A leucine sits near the middle of this site, a nonpolar side chain on a helix that also displays small alanines and charged residues, with a second helix running alongside. It belongs to a heme-binding protein from an Actinomycetes bacterium, possibly one domain of it, and the binder is a 77-residue minibinder. All structures here are computed, and each effect rests on a model's assessment of the interface, not on measurement.

Target sequence: MSITVPADSINNESAVAALALFRTECASRRLALSFAIADAGGNIVLSYRTDGAQLGSYQLAQDKAYTAVAFQNPTSAWAASSTPGHPDWGIALTLGGKVTVFAGGVPLFVNGKLVGAIGVSGTKSAIDEEIATSIASGIGCEVHP

Starting design: SNSSSRYKKENGVVISFERDFKSEKDAREAGELAAPALAKLYSKGGEYEAKIKVEEVKDDDDEKEYRITIKIEEVKQ

Structure prediction before any mutation:
């Protein structure tokens, strides 16, 4: 009988590579953005704000990464259900206000197992998610199990 | 426009990274940043190498752009 479960998390080499890909995306698109990558426990492994990125994007990228790993879904999955009159109205106020309900955070899966998440913030949220998803692919992760 | 990027694995190439830039300087700098990080991530003991190509291309408006391609490939002994 076992009383433990195996758990893997993103490692430092993957986090550094993800940052390099993020900086490339910013340069190619000529955007100033913020980036965060979290481990499977929701702890921020690395965060980065380009010069000129909106100050608020730094924290938002971290919250997006946290939300994505905590619920194992892209943060965009909350968009419809979190509006007034819908079942998850108010979810953004839970967990100490860390739940982000708009695009830009994606979970990271390897072989169907959650290993972390990436958050991107600082431009239109759909573009933030596009960048996060591209980075996930570049480091060998899926954003769905 | 062809400014989108792709990551894929096929035919002995572990990953292929592609991005379009308005400036050749920016394309080369981005490649110098990304290529060693990707190579290190995938090499796991030096069995892989990064091949970088920068080529002039045209976007949908026939304007000059620069496409960087980084391929991480298995090193054959």
């Amino acid at each position: 009988m076992s009383i433990t479960v195996p758990a893997d998390s993103i490692n430092n080499e993957s986090a550094v590579a993800a940052l390099a890909l993020f900086r490339t995306e910013c340069a190619s698109r000529r955007l100033a953005l913020s980036f965060a990558i979290a481990d499977a426990g929701g702890n921020i492994v690395l965060s980065y704000r380009t010069d000129g990125a909106q100050l608020g994007s730094y924290q938002l990228a971290q919250d997006k990464a946290y939300t994505a790993v905590a619920f194992q879904n892209p943060t965009s999955a909350w968009a419809a259900s979190s509006t007034p009159g819908h079942p998850d109205w108010g979810i953004a106020l839970t967990l100490g206000g860390k739940v982000t309900v708009f695009a830009g955070g994606v979970p990271l899966f390897v072989n169907g197992k959650l290993v972390g998440a990436i958050g991107v913030s600082g431009t239109k949220s759909a573009i933030d998610e596009e960048i996060a998803t591209s980075i996930a692919s570049g480091i060998g992760c899926e954003v769905h199990p | 426009s062809n400014s989108s990027s792709r990551y894929k694995k096929e035919n002995g190439v572990v990953i292929s990274f592609e991005r379009d830039f308005k400036s050749e300087k920016d394309a080369r700098e981005a490649g110098e940043l990304a290529a060693p990080a990707l190579a290190k991530l995938y090499s796991k003991g030096g069995e892989y190498e990064a091949k970088i190509k920068v080529e002039e291309v045209k976007d949908d408006d026939d304007e000059k752009e620069y496409r960087i391609t980084i391929k991480i490939e298995e090193v054959k002994q």

The leucine is target Leu21, and at the start binder Phe17 and Leu38 lie against it. Further along the binder's second strand, Arg19 pairs with target Glu25, the backbone of Asp20 hydrogen-bonds to target Ser28, and Phe21 rests on target Ala27 and Ser28. From the binder's helix, Leu41 meets target Glu13, Ser14, Ala17 and Ile139, while Tyr42 hydrogen-bonds to the backbone of target Gly138 and Gly140.

We begin with L33E and A34L, which together are predicted to strengthen binding greatly. In the binder's helix, Leu33 lay against target Ala20 and Arg23, whereas Glu33 keeps the arginine contact and adds a salt bridge. Ala34 hardly reached target Ala20, Leu21 and Thr24, and Leu34 packs against them all, although binder Ala30 and Leu38 lose their contacts. Charge pairing and better filling could each contribute. This variant becomes the working design.

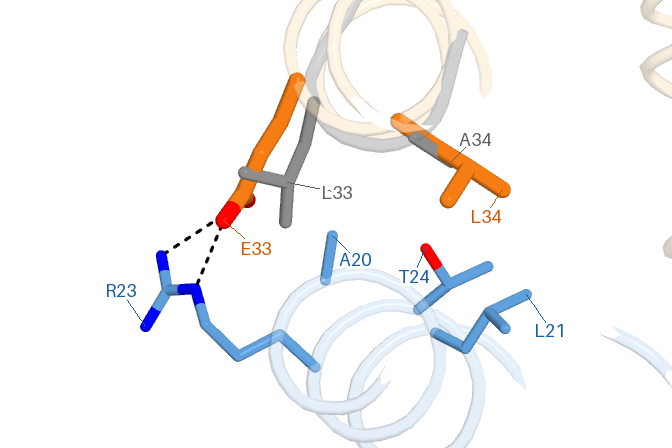
L33E and A34L beside target Ala20, Leu21, Arg23 and Thr24, with old side chains in gray, new ones in orange and target residues in blue. Only one of the repeated predictions is pictured each time, with dashes for its possible hydrogen bonds; some don't hold up in repeat predictions, and the text doesn't count them.

The variant with E33Q, A37Y and Y42M comes out far behind in the prediction and is set aside. The model cannot place it reliably, so we reason from the old contacts. Glutamine lacks the charge to pair with target Arg23, methionine lacks the hydroxyl of binder Tyr42, and tyrosine may be too large where Ala37 faces target Ala17 and Ala20.

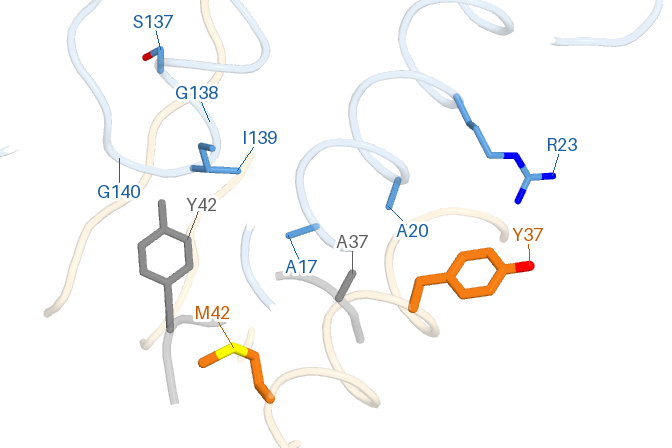
A37Y and Y42M with target Ala17, Ala20 and Ser137 through Gly140.

F17V, F21E and L34F are strongly disfavored by the calculation, again without a dependable pose. Valine shortens the binder's reach toward target Leu21 and Thr24, glutamate replaces the ring on target Ala27 and Ser28, and phenylalanine may crowd the space Leu34 fills. Any of these could be responsible.

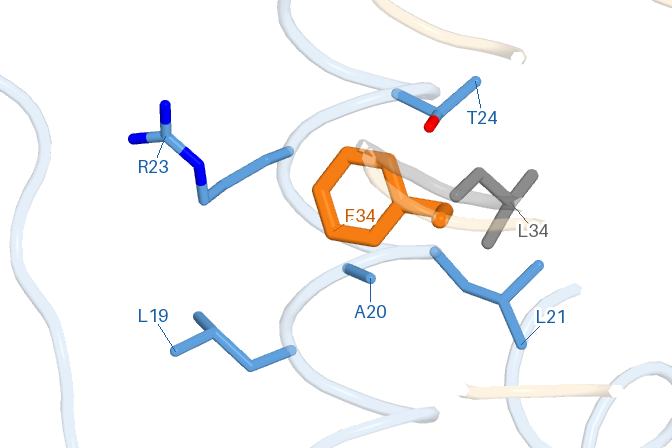
L34F near target Ala20, Leu21 and Thr24, with the variant laid onto the earlier design's pose.

Combining R19V, A30G and L41K is predicted to diminish binding sharply, and leaves the pose uncertain. Valine cannot make the salt bridge to target Glu25, glycine tends to loosen a helix, and lysine brings a charge to where binder Leu41 meets target Ala17 and Ile139.

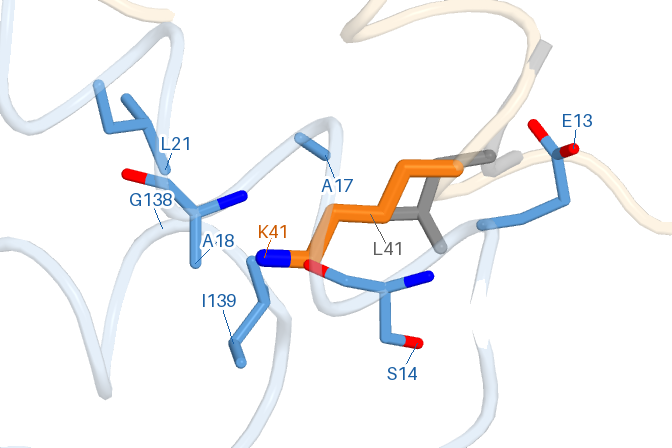
L41K near target Ser14, Ala17 and Ile139, with the variant laid onto the earlier design's pose.

With R19K, E33P and A37D, the design is expected to be a much weaker binder, and no trustworthy complex emerges. Lysine keeps the charge of binder Arg19, so suspicion falls more on the other replacements. Proline removes the pairing with target Arg23 and may distort the binder's helix, while aspartate points a charge toward target alanines.

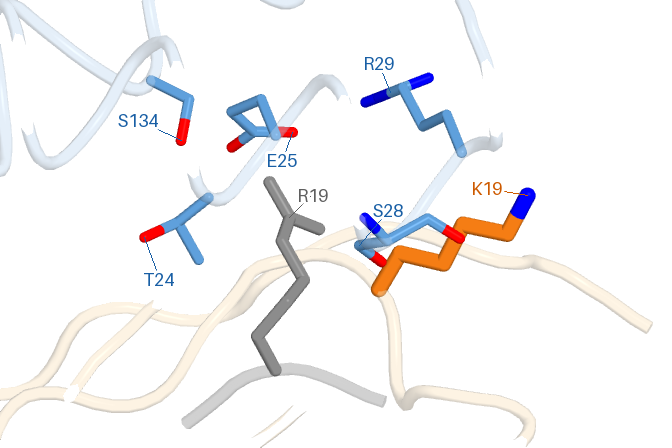
R19K near target Glu25, Ser28 and Arg29, with the variant laid onto the earlier design's pose.

The replacements I15E, L34I and K40P are predicted to weaken binding greatly. Binder Ile34 and Pro40 touch the same target residues as their predecessors, Glu15 gives up only a faint contact with target Gly138, and Tyr42 loses its bond to target Gly140. These changes hardly account for so large an effect. Strain from a proline and a beta-branched residue in one helix is a possibility.

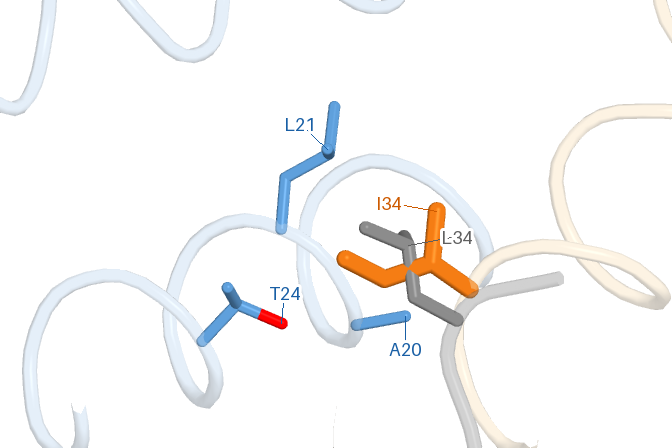
L34I against target Ala20, Leu21 and Thr24.

Next, R19H, K22L and L41V come out behind in the prediction. Binder His19 hydrogen-bonds to target Ser28 but forfeits the salt bridge to Glu25, and Leu22 lies on target Arg30 as lysine did. The shorter Val41 only grazes the patch that leucine covered. The binder's strand also loses its Asp20 bond to target Ser28 and its Phe17 contact with target Thr24, so the cost may be spread out.

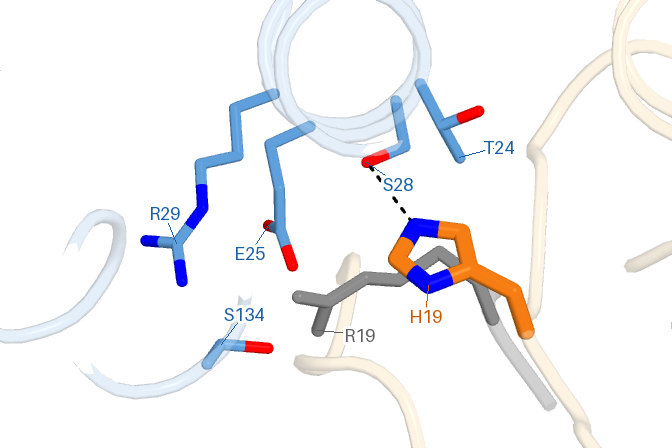
R19H with target Thr24, Glu25 and Ser28.

N2D, L38M and K40E are disfavored by the calculation. Binder position 2 has no lasting contact before or after, and Met38 gains one with target Leu21. Glu40, however, puts a negative charge beside target Glu13, where lysine was complementary. That repulsion is the likeliest cause.

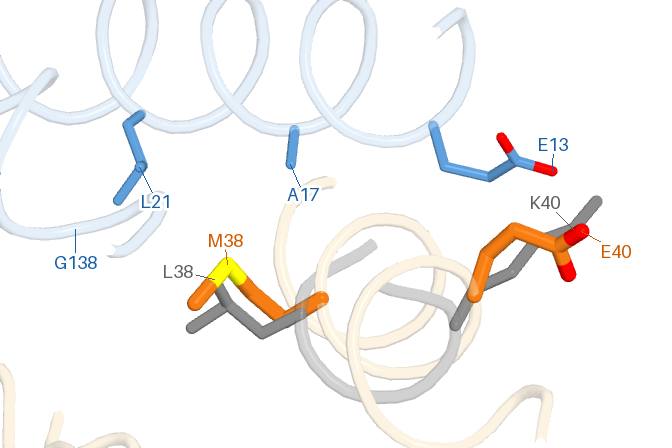
L38M and K40E with target Glu13, Ala17 and Leu21.

K22I with L41N leaves predicted binding about the same, and the working design stays. Binder Ile22 still lies on target Arg30. Asn41 keeps leucine's contacts and adds hydrogen bonds to target Ser14 and the backbone of Ile139. This patch apparently accepts a polar side chain of leucine's size, perhaps because the new bonds repay the cost of burying it.

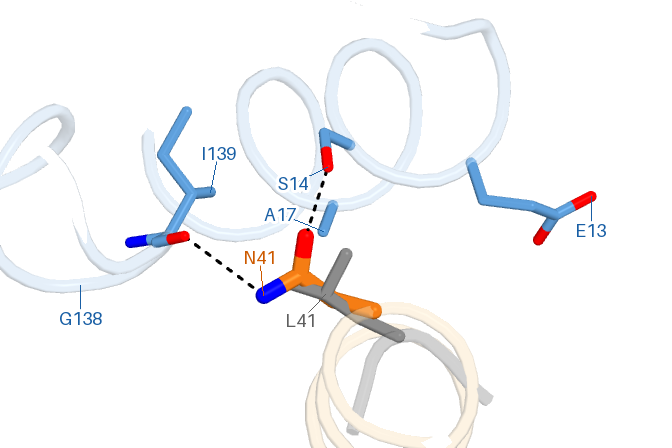
L41N among target Ser14, Ala17 and Ile139.

The calculation is similarly indifferent to Y7F and S23T, which are not kept. On the binder's first strand, the ring at position 7 trades target Ser137 for Leu21 while staying on Gly138. Binder Thr23, like serine, just brushes target Arg30, and binder Asp26 gains a salt bridge to that arginine. The tyrosine hydroxyl seems dispensable here.

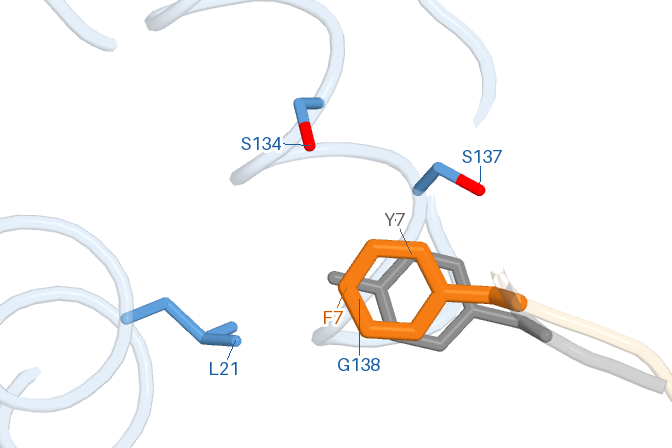
Y7F near target Leu21, Ser137 and Gly138.

S3Y, A30V and Y42R give what is expected to be a far weaker binder, with no reliable placement. Binder Ser3 had no regular partner, and Ala30 scarcely met target Thr24. Losing the Tyr42 bonds to the target backbone is an obvious suspect, though valine may also fit poorly at position 30.

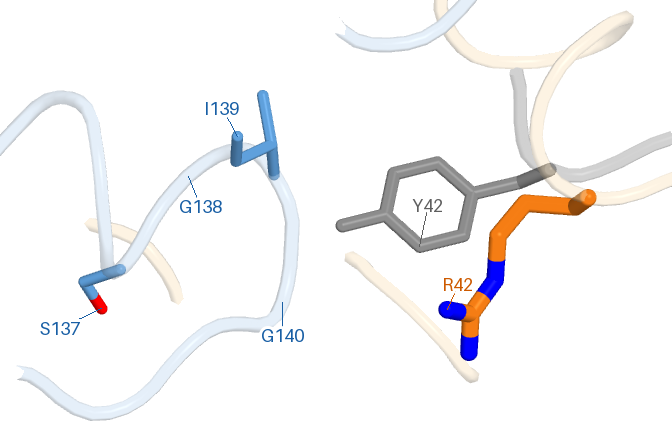
Y42R beside target Ser137 through Gly140.

A variant carrying N2K, Y7F and R19Q comes out level in the prediction and is not adopted. Binder Lys2 finds no stable partner, and Phe7 touches target Leu21, Ser137 and Gly138. Gln19 exchanges the salt bridge to target Glu25 for a hydrogen bond to Ser28, and removes a positive charge from near target Arg29. The bridge therefore looks replaceable, perhaps because repulsion offsets part of its value.

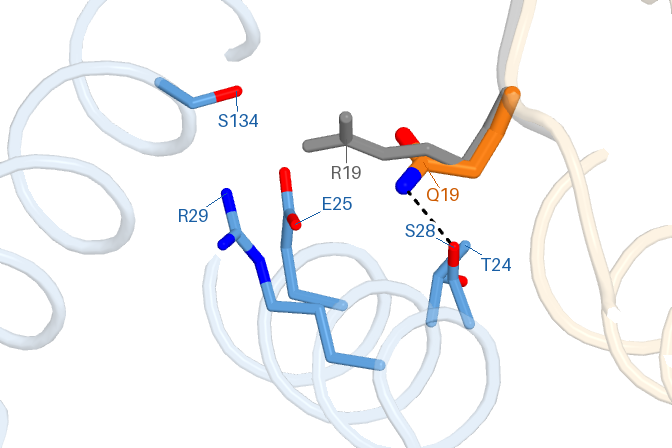
R19Q with target Glu25, Ser28 and Arg29.

F17M, Y42L and E56L are predicted to diminish binding severely. The binder docks differently: Met17 meets target Asn12 and Leu46 instead of Leu21 and Thr24, and Leu42 meets target Tyr48. Binder position 56 stays out of contact. Removing both aromatic side chains probably leaves too little to hold the original arrangement.

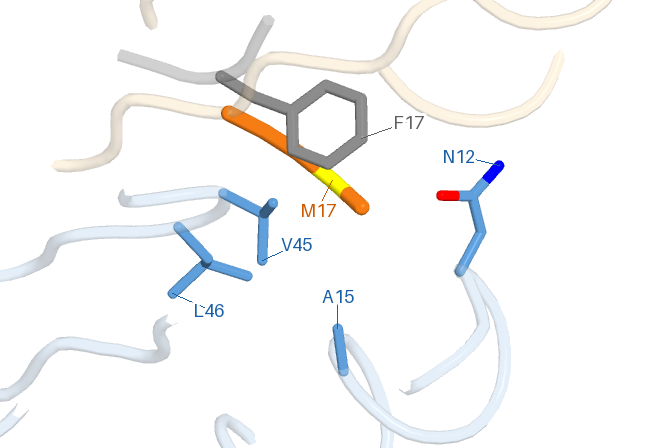
F17M near target Asn12 and Leu46, with the old binder laid onto the new pose.

Y7F paired with Y42F is heavily disfavored by the calculation, and its pose is unresolved. Each replacement removes only a hydroxyl. Since Y7F has appeared twice with no net cost, the comparison points to binder Tyr42, whose hydroxyl presumably supplies the bonds to the backbone of target Gly138 and Gly140.

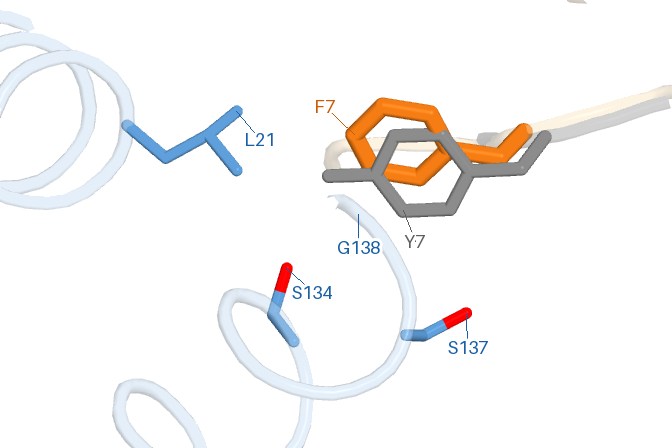
Y7F near target Leu21, Ser137 and Gly138.

I15Y, R19D and F21Y are predicted to weaken binding. Binder Tyr15 gains a bond to the backbone of target Gly138, but Asp19 sets like charge against target Glu25, and Tyr21 keeps target Ser28 while losing Ala27. The pose shifts, and binder Asp20 and Lys22 lose their contacts. Repulsion at position 19 may be displacing the strand.

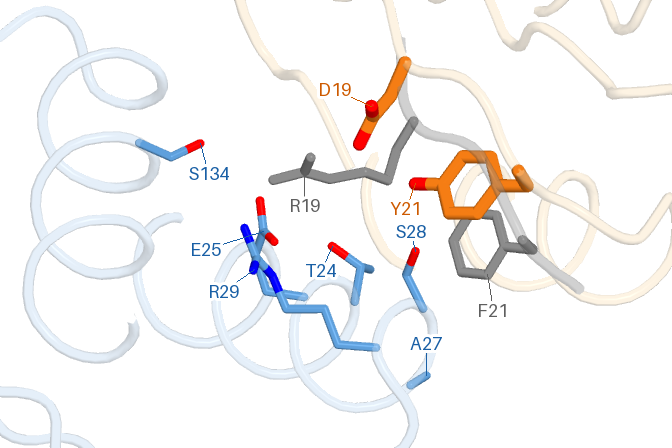
R19D and F21Y with target Glu25, Ala27 and Ser28.

The variant with K9D, K22F and A30S comes out ahead in the prediction. Binder Phe22 replaces lysine on target Arg30, where a ring could stack against the arginine without repelling it. Binder Ser30 lightly touches target Thr24 and Ala27, and Asp9 makes no contact. Elsewhere, binder Ser4 gains a bond to target Ser137, and Leu38 regains target Leu21. No single cause is isolated, and all three replacements enter the working design.

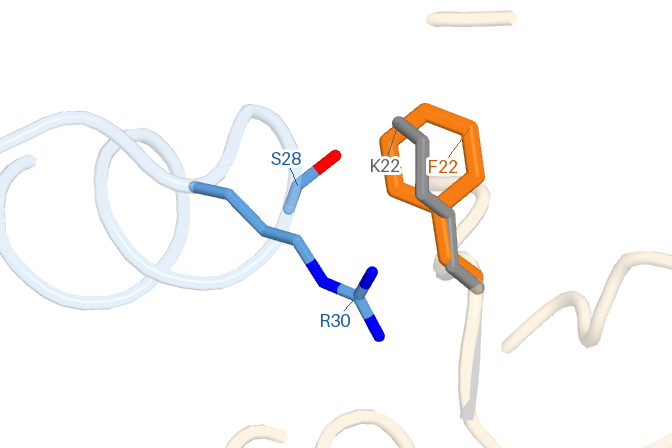
K22F beside target Ser28 and Arg30.

On that background, N2K, S3M and S5F are predicted to boost binding. Binder Lys2 trades asparagine's bonds to target Glu25 and Ser134 for a salt bridge to Glu130. Where the serines had no lasting contact, Met3 covers target Leu21, Glu25 and Ser134, and Phe5 covers target Leu21 and Gly138. Binder Tyr7 gains a bond to the backbone of target Ser137, while the recent Ser4 and Leu38 contacts disappear. N2K found no partner earlier, so the new nonpolar packing may be what positions it. This variant becomes the working design.

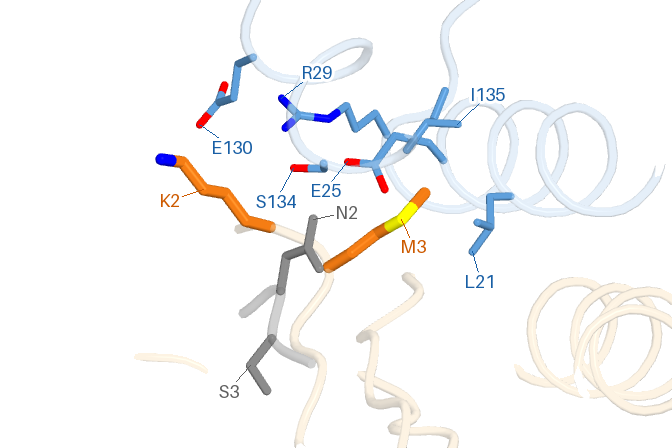
N2K and S3M with target Leu21, Glu25, Glu130 and Ser134.

F5S with F21A is expected to make a much weaker binder, which the model cannot dock with confidence. The replacements strip one ring from target Leu21 and Gly138, and another from target Thr24, Ala27 and Ser28. Earlier designs docked with serine at binder position 5, which suggests that losing Phe21 matters more.

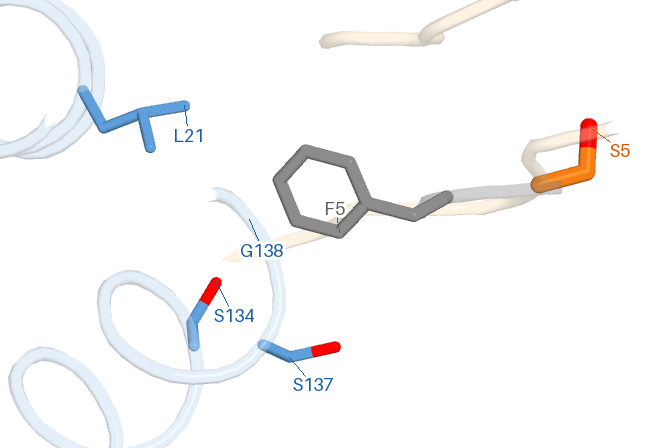
F5S near target Leu21 and Gly138.

The best design overall carries N2K, S3M, S5F, K9D, K22F, A30S, L33E and A34L. It has a confidently modelled interface and is predicted to bind far more strongly than the start.

Final design: SKMSFRYKDENGVVISFERDFFSEKDARESGEELAPALAKLYSKGGEYEAKIKVEEVKDDDDEKEYRITIKIEEVKQ

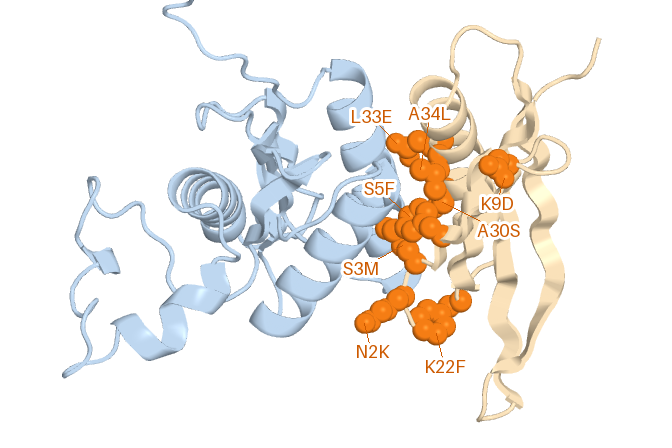
The whole final complex, with the target in pale blue, the binder in pale orange and side chains that differ from the start as orange spheres.

The predictions favor nonpolar coverage of target Leu21 and its neighbors, supplied by binder Met3, Phe5, Phe17 and Leu34, with Phe21 over target Thr24, Ala27 and Ser28. They also favor tyrosine at binder position 42, bonded to the backbone of target Gly138 and Gly140. Around this core, the preferred design matches the target's charges, with Glu33 for Arg23, Lys40 for Glu13 and Lys2 for Glu130, and lays Phe22 on Arg30. There appears to be latitude for glutamine at binder position 19 and asparagine at 41.

Most of this evidence comes from grouped replacements, so individual assignments remain inferences. With that caution, the predictions argue against acidic residues facing target Glu13 or Glu25, prolines in the binder's helix, bulky or charged residues at position 37, loss of the rings at 17 and 21, and removal of the Tyr42 hydroxyl.